# Editing a nanobody against YjbR

The target is the YjbR protein from Actinomycetes: MAVIEDVRALGTGLERSYQVYVRGRLRFRVGQIVYVGFSLDETVMGFAFPKEERAALVASEPHKFQLPSASELRFNWVHAELAALDPAEARELVVDAWRMVVPKKLSRAYDLAHPHGPG

The starting nanobody, numbered sequentially along the chain: EVQLVESGGGVVQPGGSLRLSCAASGFTFSNYDMYWYRQAAGIERELIATISKGGVTKYVDSVKGRFTISRDNSENTMYLQMNSLRAEDTGLYYCARYNGIFSDDAYWGQGTLVTVSS

Here is the predicted structure of the unmutated complex.
Amino acid sequence: MAVIEDVRALGTGLERSYQVYVRGRLRFRVGQIVYVGFSLDETVMGFAFPKEERAALVASEPHKFQLPSASELRFNWVHAELAALDPAEARELVVDAWRMVVPKKLSRAYDLAHPHGPG
Amino acid sequence: EVQLVESGGGVVQPGGSLRLSCAASGFTFSNYDMYWYRQAAGIERELIATISKGGVTKYVDSVKGRFTISRDNSENTMYLQMNSLRAEDTGLYYCARYNGIFSDDAYWGQGTLVTVSS
């Protein structure tokens, strides 16, 4: 089962990515774009994910994934319970979210440098 | 309609105690993290304490050990127990609820005034 410490280092390790706390909640950003965020108690990870695909994701594994709040439904986000994920799975979700907010050139450079994934 | 109503403010001597309440309506209270802020005259609103939907609490250093945040989901109410009050605790106290993990938008109460004076 995953905890925030399994993904925290990616928030600064991915190219152009940095971390910030906003009102007690950790966020990973590229520029002004938030692509990962955490609940106040850090048990839920919100991450960028295509909104057209998220209903299917939630339906396939409802113990892992949940729709975001009503006010967030218009954005490309979905939530995961960290404790329901393996650490490797959680890291892949973070990298996939990052891929959505960087140019394809950076995403491809990452893939070439990490042929077996983020670890 | 989402509403937050603070109460319990008043005038108190240094070293005294007050208990603030935040009555919530218009949403499923137990699903939301809740926040206490305060604002002294001429200063930005300051986060002082938080309580997650699961009951995990956090405090800023200036209030640790003196203030206790709590919630009663059956009454849709959050509380702030303030002990050992100091003059610098004087201000308008607000509760807040944010709209989601990624949102900076919040619903605010009207505030309740706390005055700590000799």

All structures and outcomes here are computed predictions, and no binding has been measured.

## D33I

Binder D33, in CDR1, rests against target L40. With isoleucine in its place, the variant is expected to be a far weaker binder than the starting design, which remains the incumbent, the best design so far. No reliable pose emerges. Although the neighbouring leucine is hydrophobic, this position may need a small polar side chain.

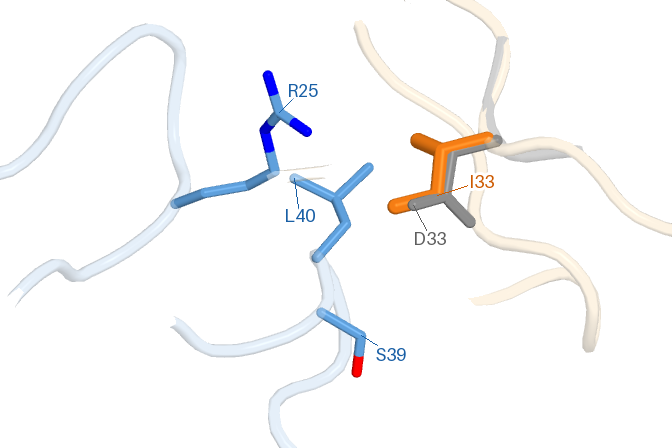
Binder edit D33I laid onto the earlier pose near target R25, S39 and L40, with the old side chain gray, the new one orange and target residues blue. Dashes in these pictures mark polar contacts in a single prediction; the text goes by what most predictions agree on, which may be fewer bonds.

## S52V

This edit puts valine at binder S52, a CDR2 residue touching target L40 and D41. Much weaker binding is predicted, and the nanobody's placement becomes uncertain. Valine removes a hydroxyl and branches close to the backbone, which may be too much bulk beside this target loop.

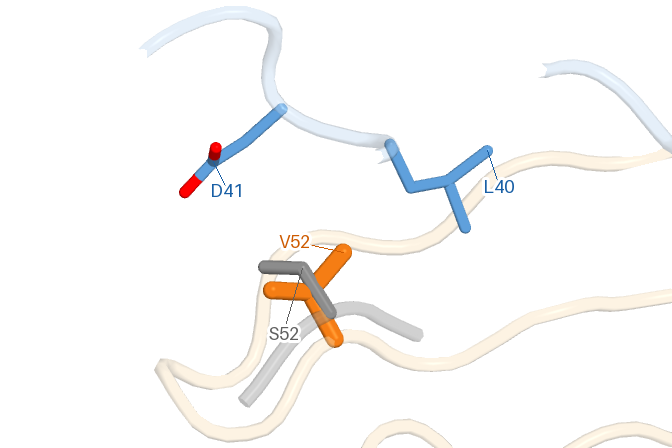
Binder edit S52V beside target L40 and D41.

## Y98K and I101D

Two CDR3 residues become charged. Binder Y98 lies against target R23 and hydrogen bonds to it. Binder I101 contacts target G37, F38, S39, V44 and H79, while its backbone bonds to R27 and E72. The pair is expected to make a far weaker binder. There is no dependable pose to inspect, and this variant alone cannot separate the two edits.

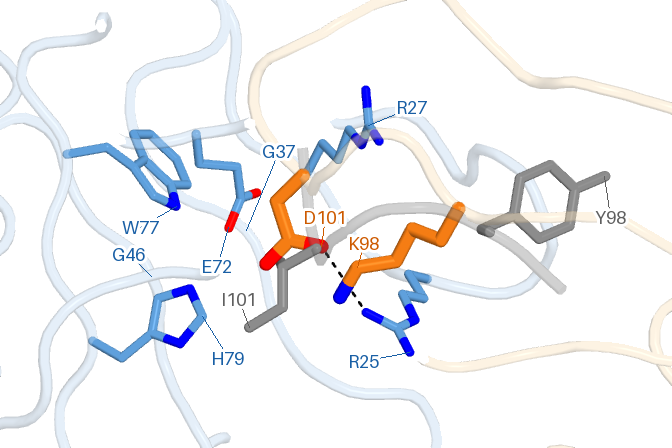
Binder edits Y98K and I101D among target R25, R27, E72, W77 and H79.

## D33S and I101H

Serine replaces binder D33 next to target L40, and histidine replaces binder I101 on the patch around target F38 and V44. Predicted binding is about level with the incumbent's, so neither edit is kept.

The pose shifts. Binder S33 hydrogen bonds to target D41, and binder H101 touches target S39 and V44, with a backbone bond to R25. Target L40 trades binder T50 and S52 for L47 and Y98. The new contacts may roughly offset the lost ones.

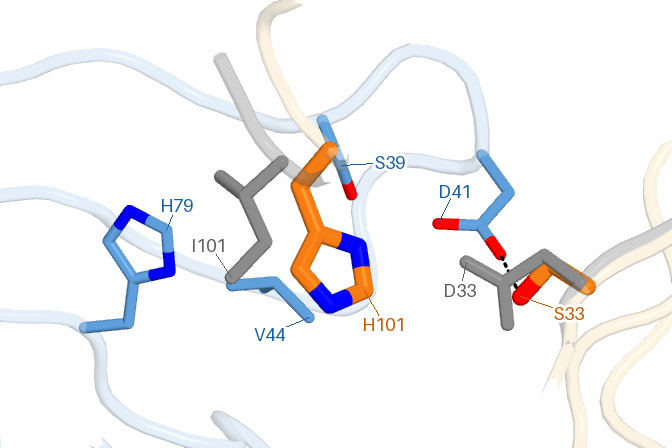
Binder edits D33S and I101H near target S39, D41, V44 and H79, with the old binder laid onto the new pose.

## G100Y and I101V

Binder G100, whose backbone hydrogen bonds to target R25, gains an aromatic ring, while binder I101 is shortened where it meets target V44 and H79. The expected result is a much weaker binder, with no well-defined complex. Tyrosine could crowd the loop where glycine fits easily, though the valine may contribute too.

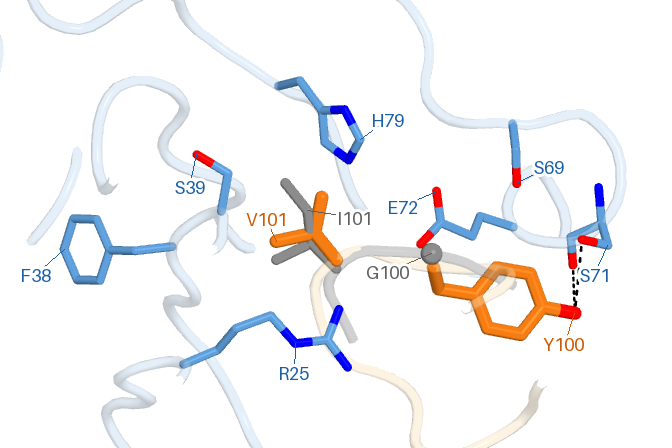
Binder edits G100Y and I101V with target R25, F38, S69, E72 and H79.

## S103R

Binder S103, in CDR3, bonds through its backbone to target R25 and R27. The arginine variant is expected to bind about as well as the incumbent, which stays.

Binder R103 keeps the bond to target R25, bonds to the backbone of target S71 and leans on E72. However, it also approaches the like charge of target R74, and binder I101 loses touch with target G37 and F38. These effects plausibly cancel.

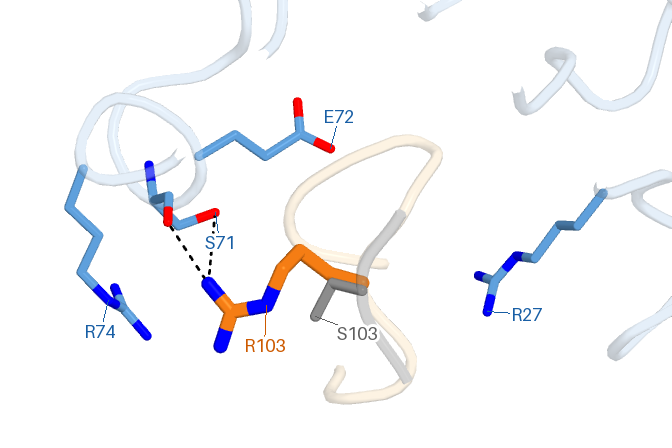
Binder edit S103R near target R27, S71, E72 and R74.

## I101T

Threonine brings a hydroxyl to binder position 101, where isoleucine covers target G37, F38, S39, V44 and H79. Expected binding hardly changes, and the edit is set aside.

Of that patch, binder T101 touches only target S39, with backbone bonds to R25 and E72. Binder F102 picks up target H79 but loses V34, and binder K58 bonds to the backbone of target G24. The isoleucine's broad packing seems dispensable in this setting.

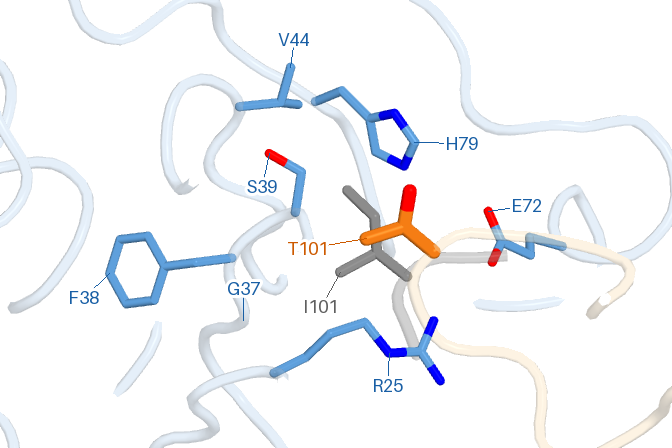
Binder edit I101T with target R25, S39, V44, E72 and H79.

## Y35F and S103P

Binder Y35, in CDR1, only grazes target R23, R25 and L40, and here loses its hydroxyl. Binder S103, backbone-bonded to target R25 and R27, becomes proline. This variant is expected to be a weaker binder, and its pose is unresolved. Proline lacks a backbone NH and restricts loop shape, so it could disturb those bonds, but its effect is not isolated.

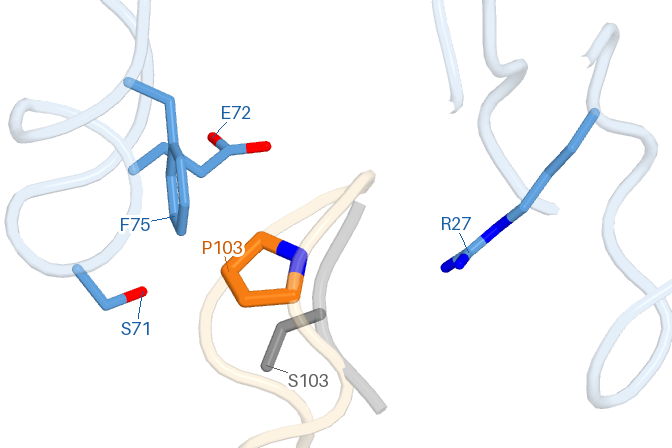
Binder edit S103P near target R27, S71, E72 and F75.

## K53A

Alanine replaces binder K53, a CDR2 residue with no lasting target contact. The variant is expected to be neither stronger nor weaker, and the incumbent stands. Alanine makes no regular contact either, suggesting that this side chain contributes little to the interface.

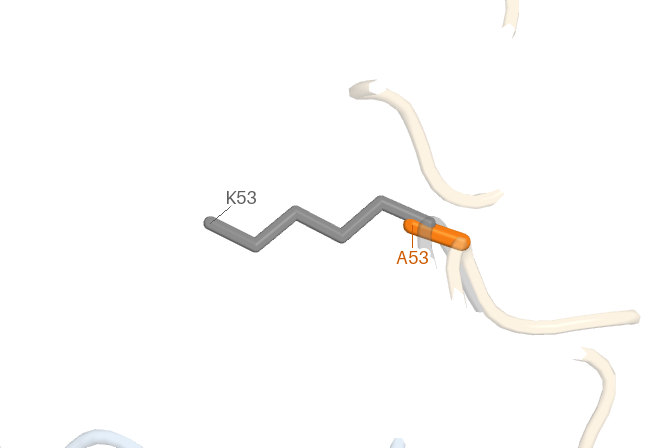
Binder edit K53A, with no target residue near enough to draw.

## K58Y and G100N

Binder K58, in CDR2, hydrogen bonds to the backbone of target L40, and the backbone of binder G100 bonds to target R25. Changing them to tyrosine and asparagine is predicted to weaken binding greatly. The complex cannot be placed with confidence. Loss of the lysine's bond or crowding in CDR3 could each be responsible.

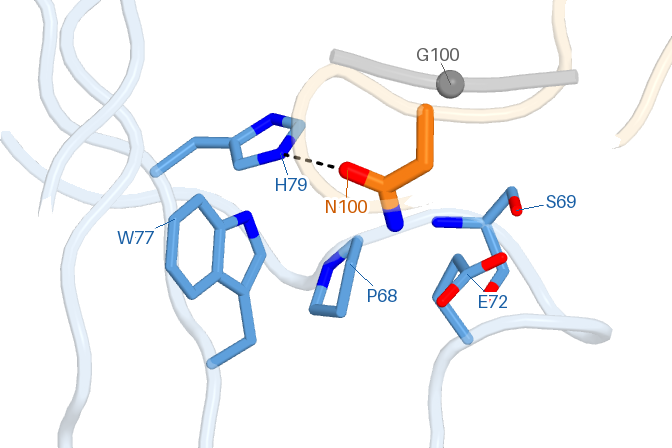
Binder edit G100N near target P68, S69, E72, W77 and H79.

## S52E

Binder S52, against target L40 and D41, now becomes glutamate. A far weaker binder is expected, with no trustworthy pose. Repulsion from target D41 and E42 is plausible, but neutral valine also fares badly, so limited room may be the common cause.

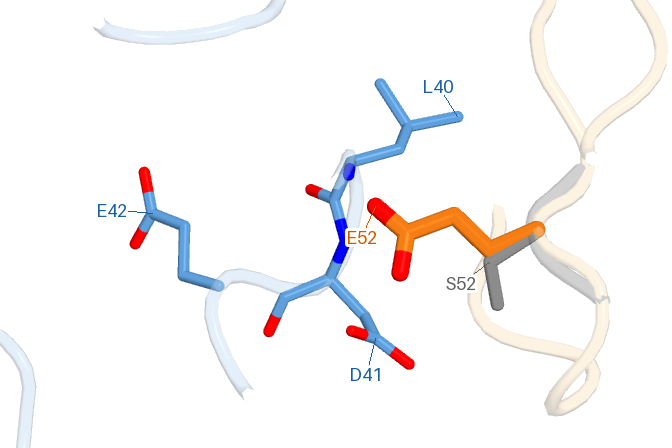
Binder edit S52E laid onto the earlier pose beside target L40, D41 and E42.

## G100S

This edit adds a small side chain to binder G100, a backbone partner of target R25. Predicted strength is essentially unchanged, so the incumbent keeps its glycine.

Binder S100 retains that bond and also touches and hydrogen bonds to target E72. Meanwhile, binder N99 loses its bond to target S69, and binder I101 loses its contacts with target G37 and E72. Serine appears to fit, at some cost to its neighbours.

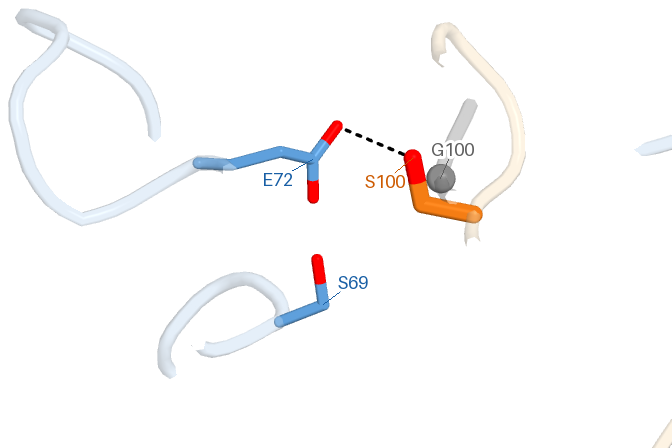
Binder edit G100S with target S69 and E72.

## D33W and I101R

Large side chains replace binder D33, beside target L40, and binder I101, on the patch around target V44. The variant is expected to bind far more weakly and has no settled pose. Tryptophan may share isoleucine's difficulty at position 33, while arginine could be repelled by target R25 and R27. Neither explanation is tested separately.

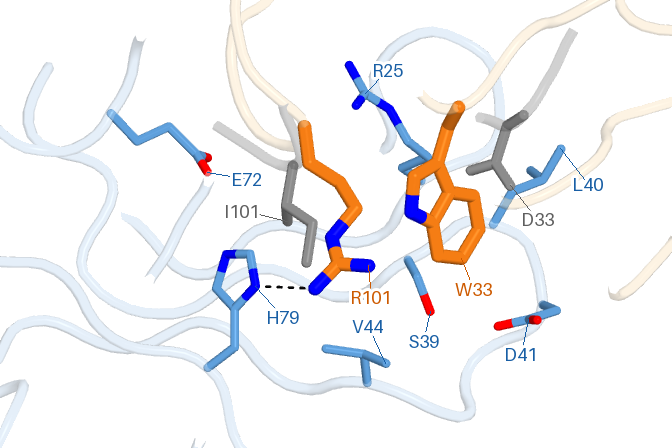
Binder edits D33W and I101R among target R25, L40, D41, V44 and E72.

## I101D

Aspartate alone replaces binder I101, which contacts target G37, F38, S39, V44 and H79. The expectation is a binder of similar strength, and the incumbent is retained.

Binder D101 gives up that packing but keeps the backbone bonds to target R27 and E72, and forms a salt bridge with R25 that may compensate. The large loss with Y98K and I101D therefore points to Y98K, either alone or in combination with the aspartate.

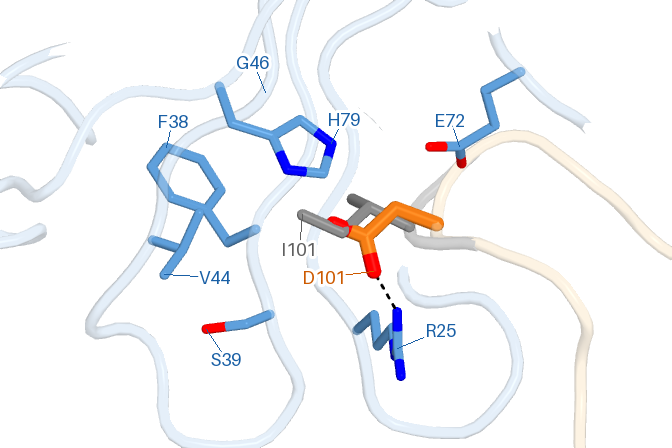
Binder edit I101D with target R25, F38, V44, E72 and H79.

## F102M

Binder F102, in CDR3, sits against target V34, V36, G37, G46, E72 and W77, with a backbone bond to E72. With methionine here, the variant is expected to be a stronger binder, and it becomes the incumbent.

Binder M102 keeps most of that packing, reaches target Y35 and F47, and adds a backbone bond to R27. Binder S103 now touches target W77, although binder V56 and K58 let go of target D41 and L40, respectively. A flexible hydrophobic chain may follow the target's strands more closely than a rigid ring can.

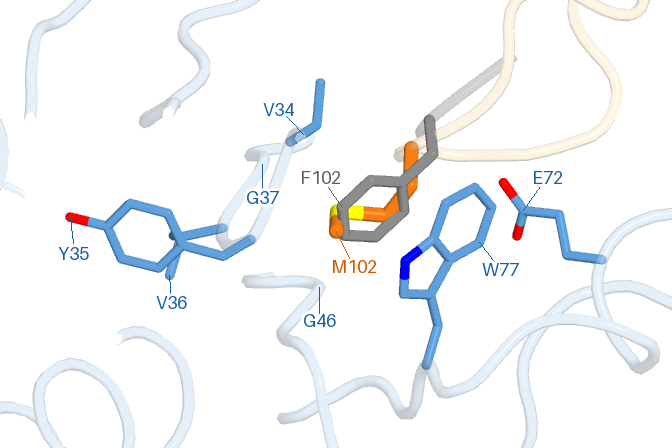
Binder edit F102M among target V34, Y35, V36, G46 and W77.

## S103Y and D104W

In the F102M incumbent, binder S103 touches target W77 and makes backbone bonds to R25, R27 and E72, while binder D104 forms a salt bridge with target R27. Making both aromatic is expected to give a much weaker binder. No credible pose results. Tryptophan cannot form the salt bridge, and either ring could distort the loop.

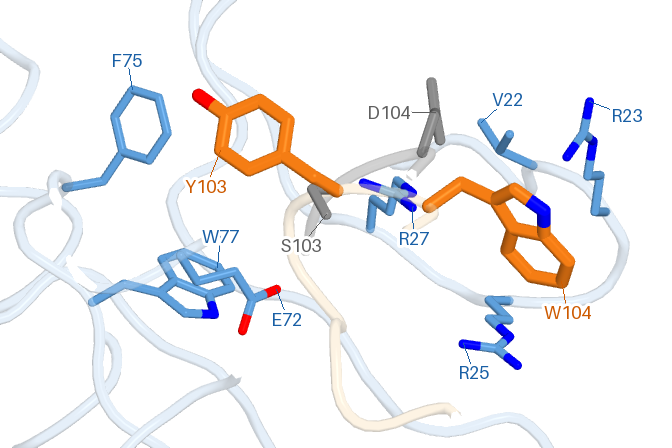
Binder edits S103Y and D104W near target R23, R25, R27, E72 and W77.

## I101S

With M102 in place, serine replaces binder I101, which still covers target G37, F38, S39, V44 and H79 and bonds through its backbone to E72. Predicted binding falls sharply, leaving the pose uncertain.

The contacts do not explain this, since threonine and aspartate also give up packing without a penalty. Those edits were made beside binder F102, so either serine's smaller size or the changed neighbour could matter.

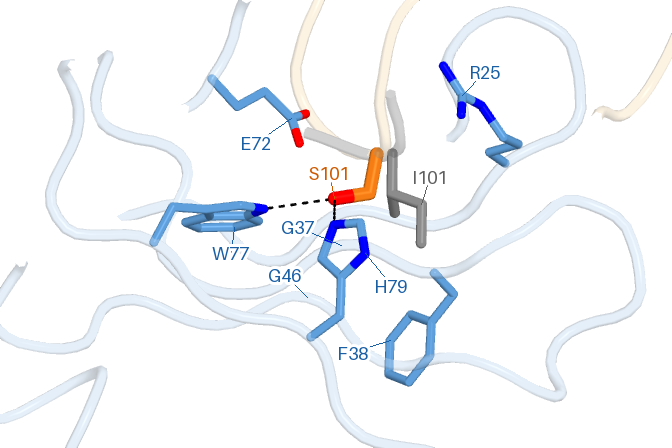
Binder edit I101S with target G37, F38, E72, W77 and H79.

## Y35S and N99K

Serine replaces binder Y35, which just brushes target R23, R25 and L40, and lysine replaces binder N99, a CDR3 residue backbone-bonded to target S69. This variant is expected to be a far stronger binder than the F102M incumbent, and both edits are carried forward.

Binder S35 makes no persistent contact, while the backbone of binder K99 bonds to target S69 and S71. Binder Y98 moves its hydrogen bond to the backbone of target R23 and gains contact with L40. Binder V56 regains target D41, and binder S103 leaves target W77. Removing the tyrosine ring may let nearby residues settle, or lysine may favor a better loop shape. Neither edit can be credited alone.

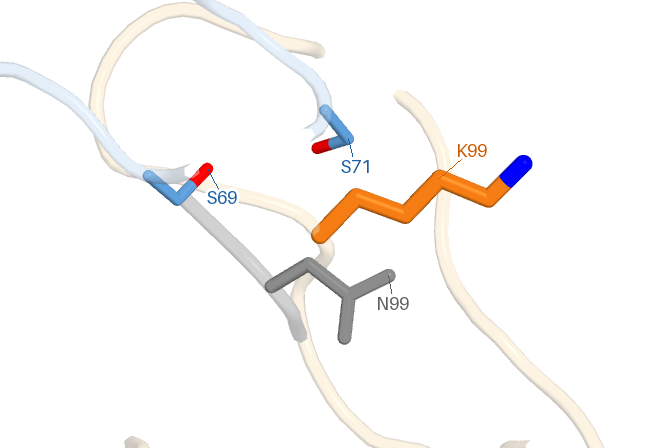
Binder edit N99K beside target S69 and S71.

## The design with Y35S, N99K and F102M

The best design overall carries these three edits. It is expected to be a far stronger binder than the starting nanobody, and its interface is predicted with confidence.

Its sequence is: EVQLVESGGGVVQPGGSLRLSCAASGFTFSNYDMSWYRQAAGIERELIATISKGGVTKYVDSVKGRFTISRDNSENTMYLQMNSLRAEDTGLYYCARYKGIMSDDAYWGQGTLVTVSS

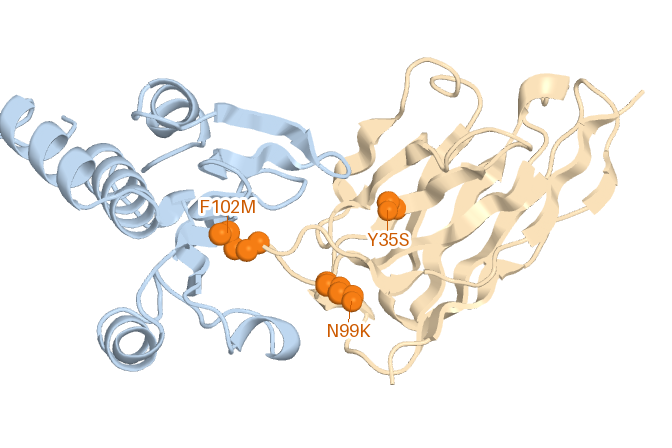
The whole complex, with the target pale blue, the binder pale orange and the side chains of Y35S, N99K and F102M as orange spheres.

## What this target wants from a binder

The predictions favor a CDR3 whose backbone, from positions 99 to 103, hydrogen bonds to target R25, R27, S69, S71 and E72. At binder 102, flexible, hydrophobic methionine is preferred to phenylalanine against target V34, V36, F47 and W77. Binder 100 suits glycine or serine. Binder 101 accepts some polar residues beside F102, but isoleucine is the supported choice beside M102. Serine at binder 35 and lysine at 99 are favored as a pair.

Around that loop, the best model surrounds target R23 with binder Y37, L47, Y98 and W108, and pairs the acidic binder D104 with target R27 and R29. Small polar residues at binder 33 and 52, helped by T50 and V56, meet target L40 and D41.

The predictions argue against isoleucine at binder 33, valine or glutamate at 52, and serine at 101 beside M102. On the less direct evidence of paired edits, they also discourage lysine at binder 98, residues larger than serine at 100, proline or tyrosine at 103, and tryptophan at 33 or 104.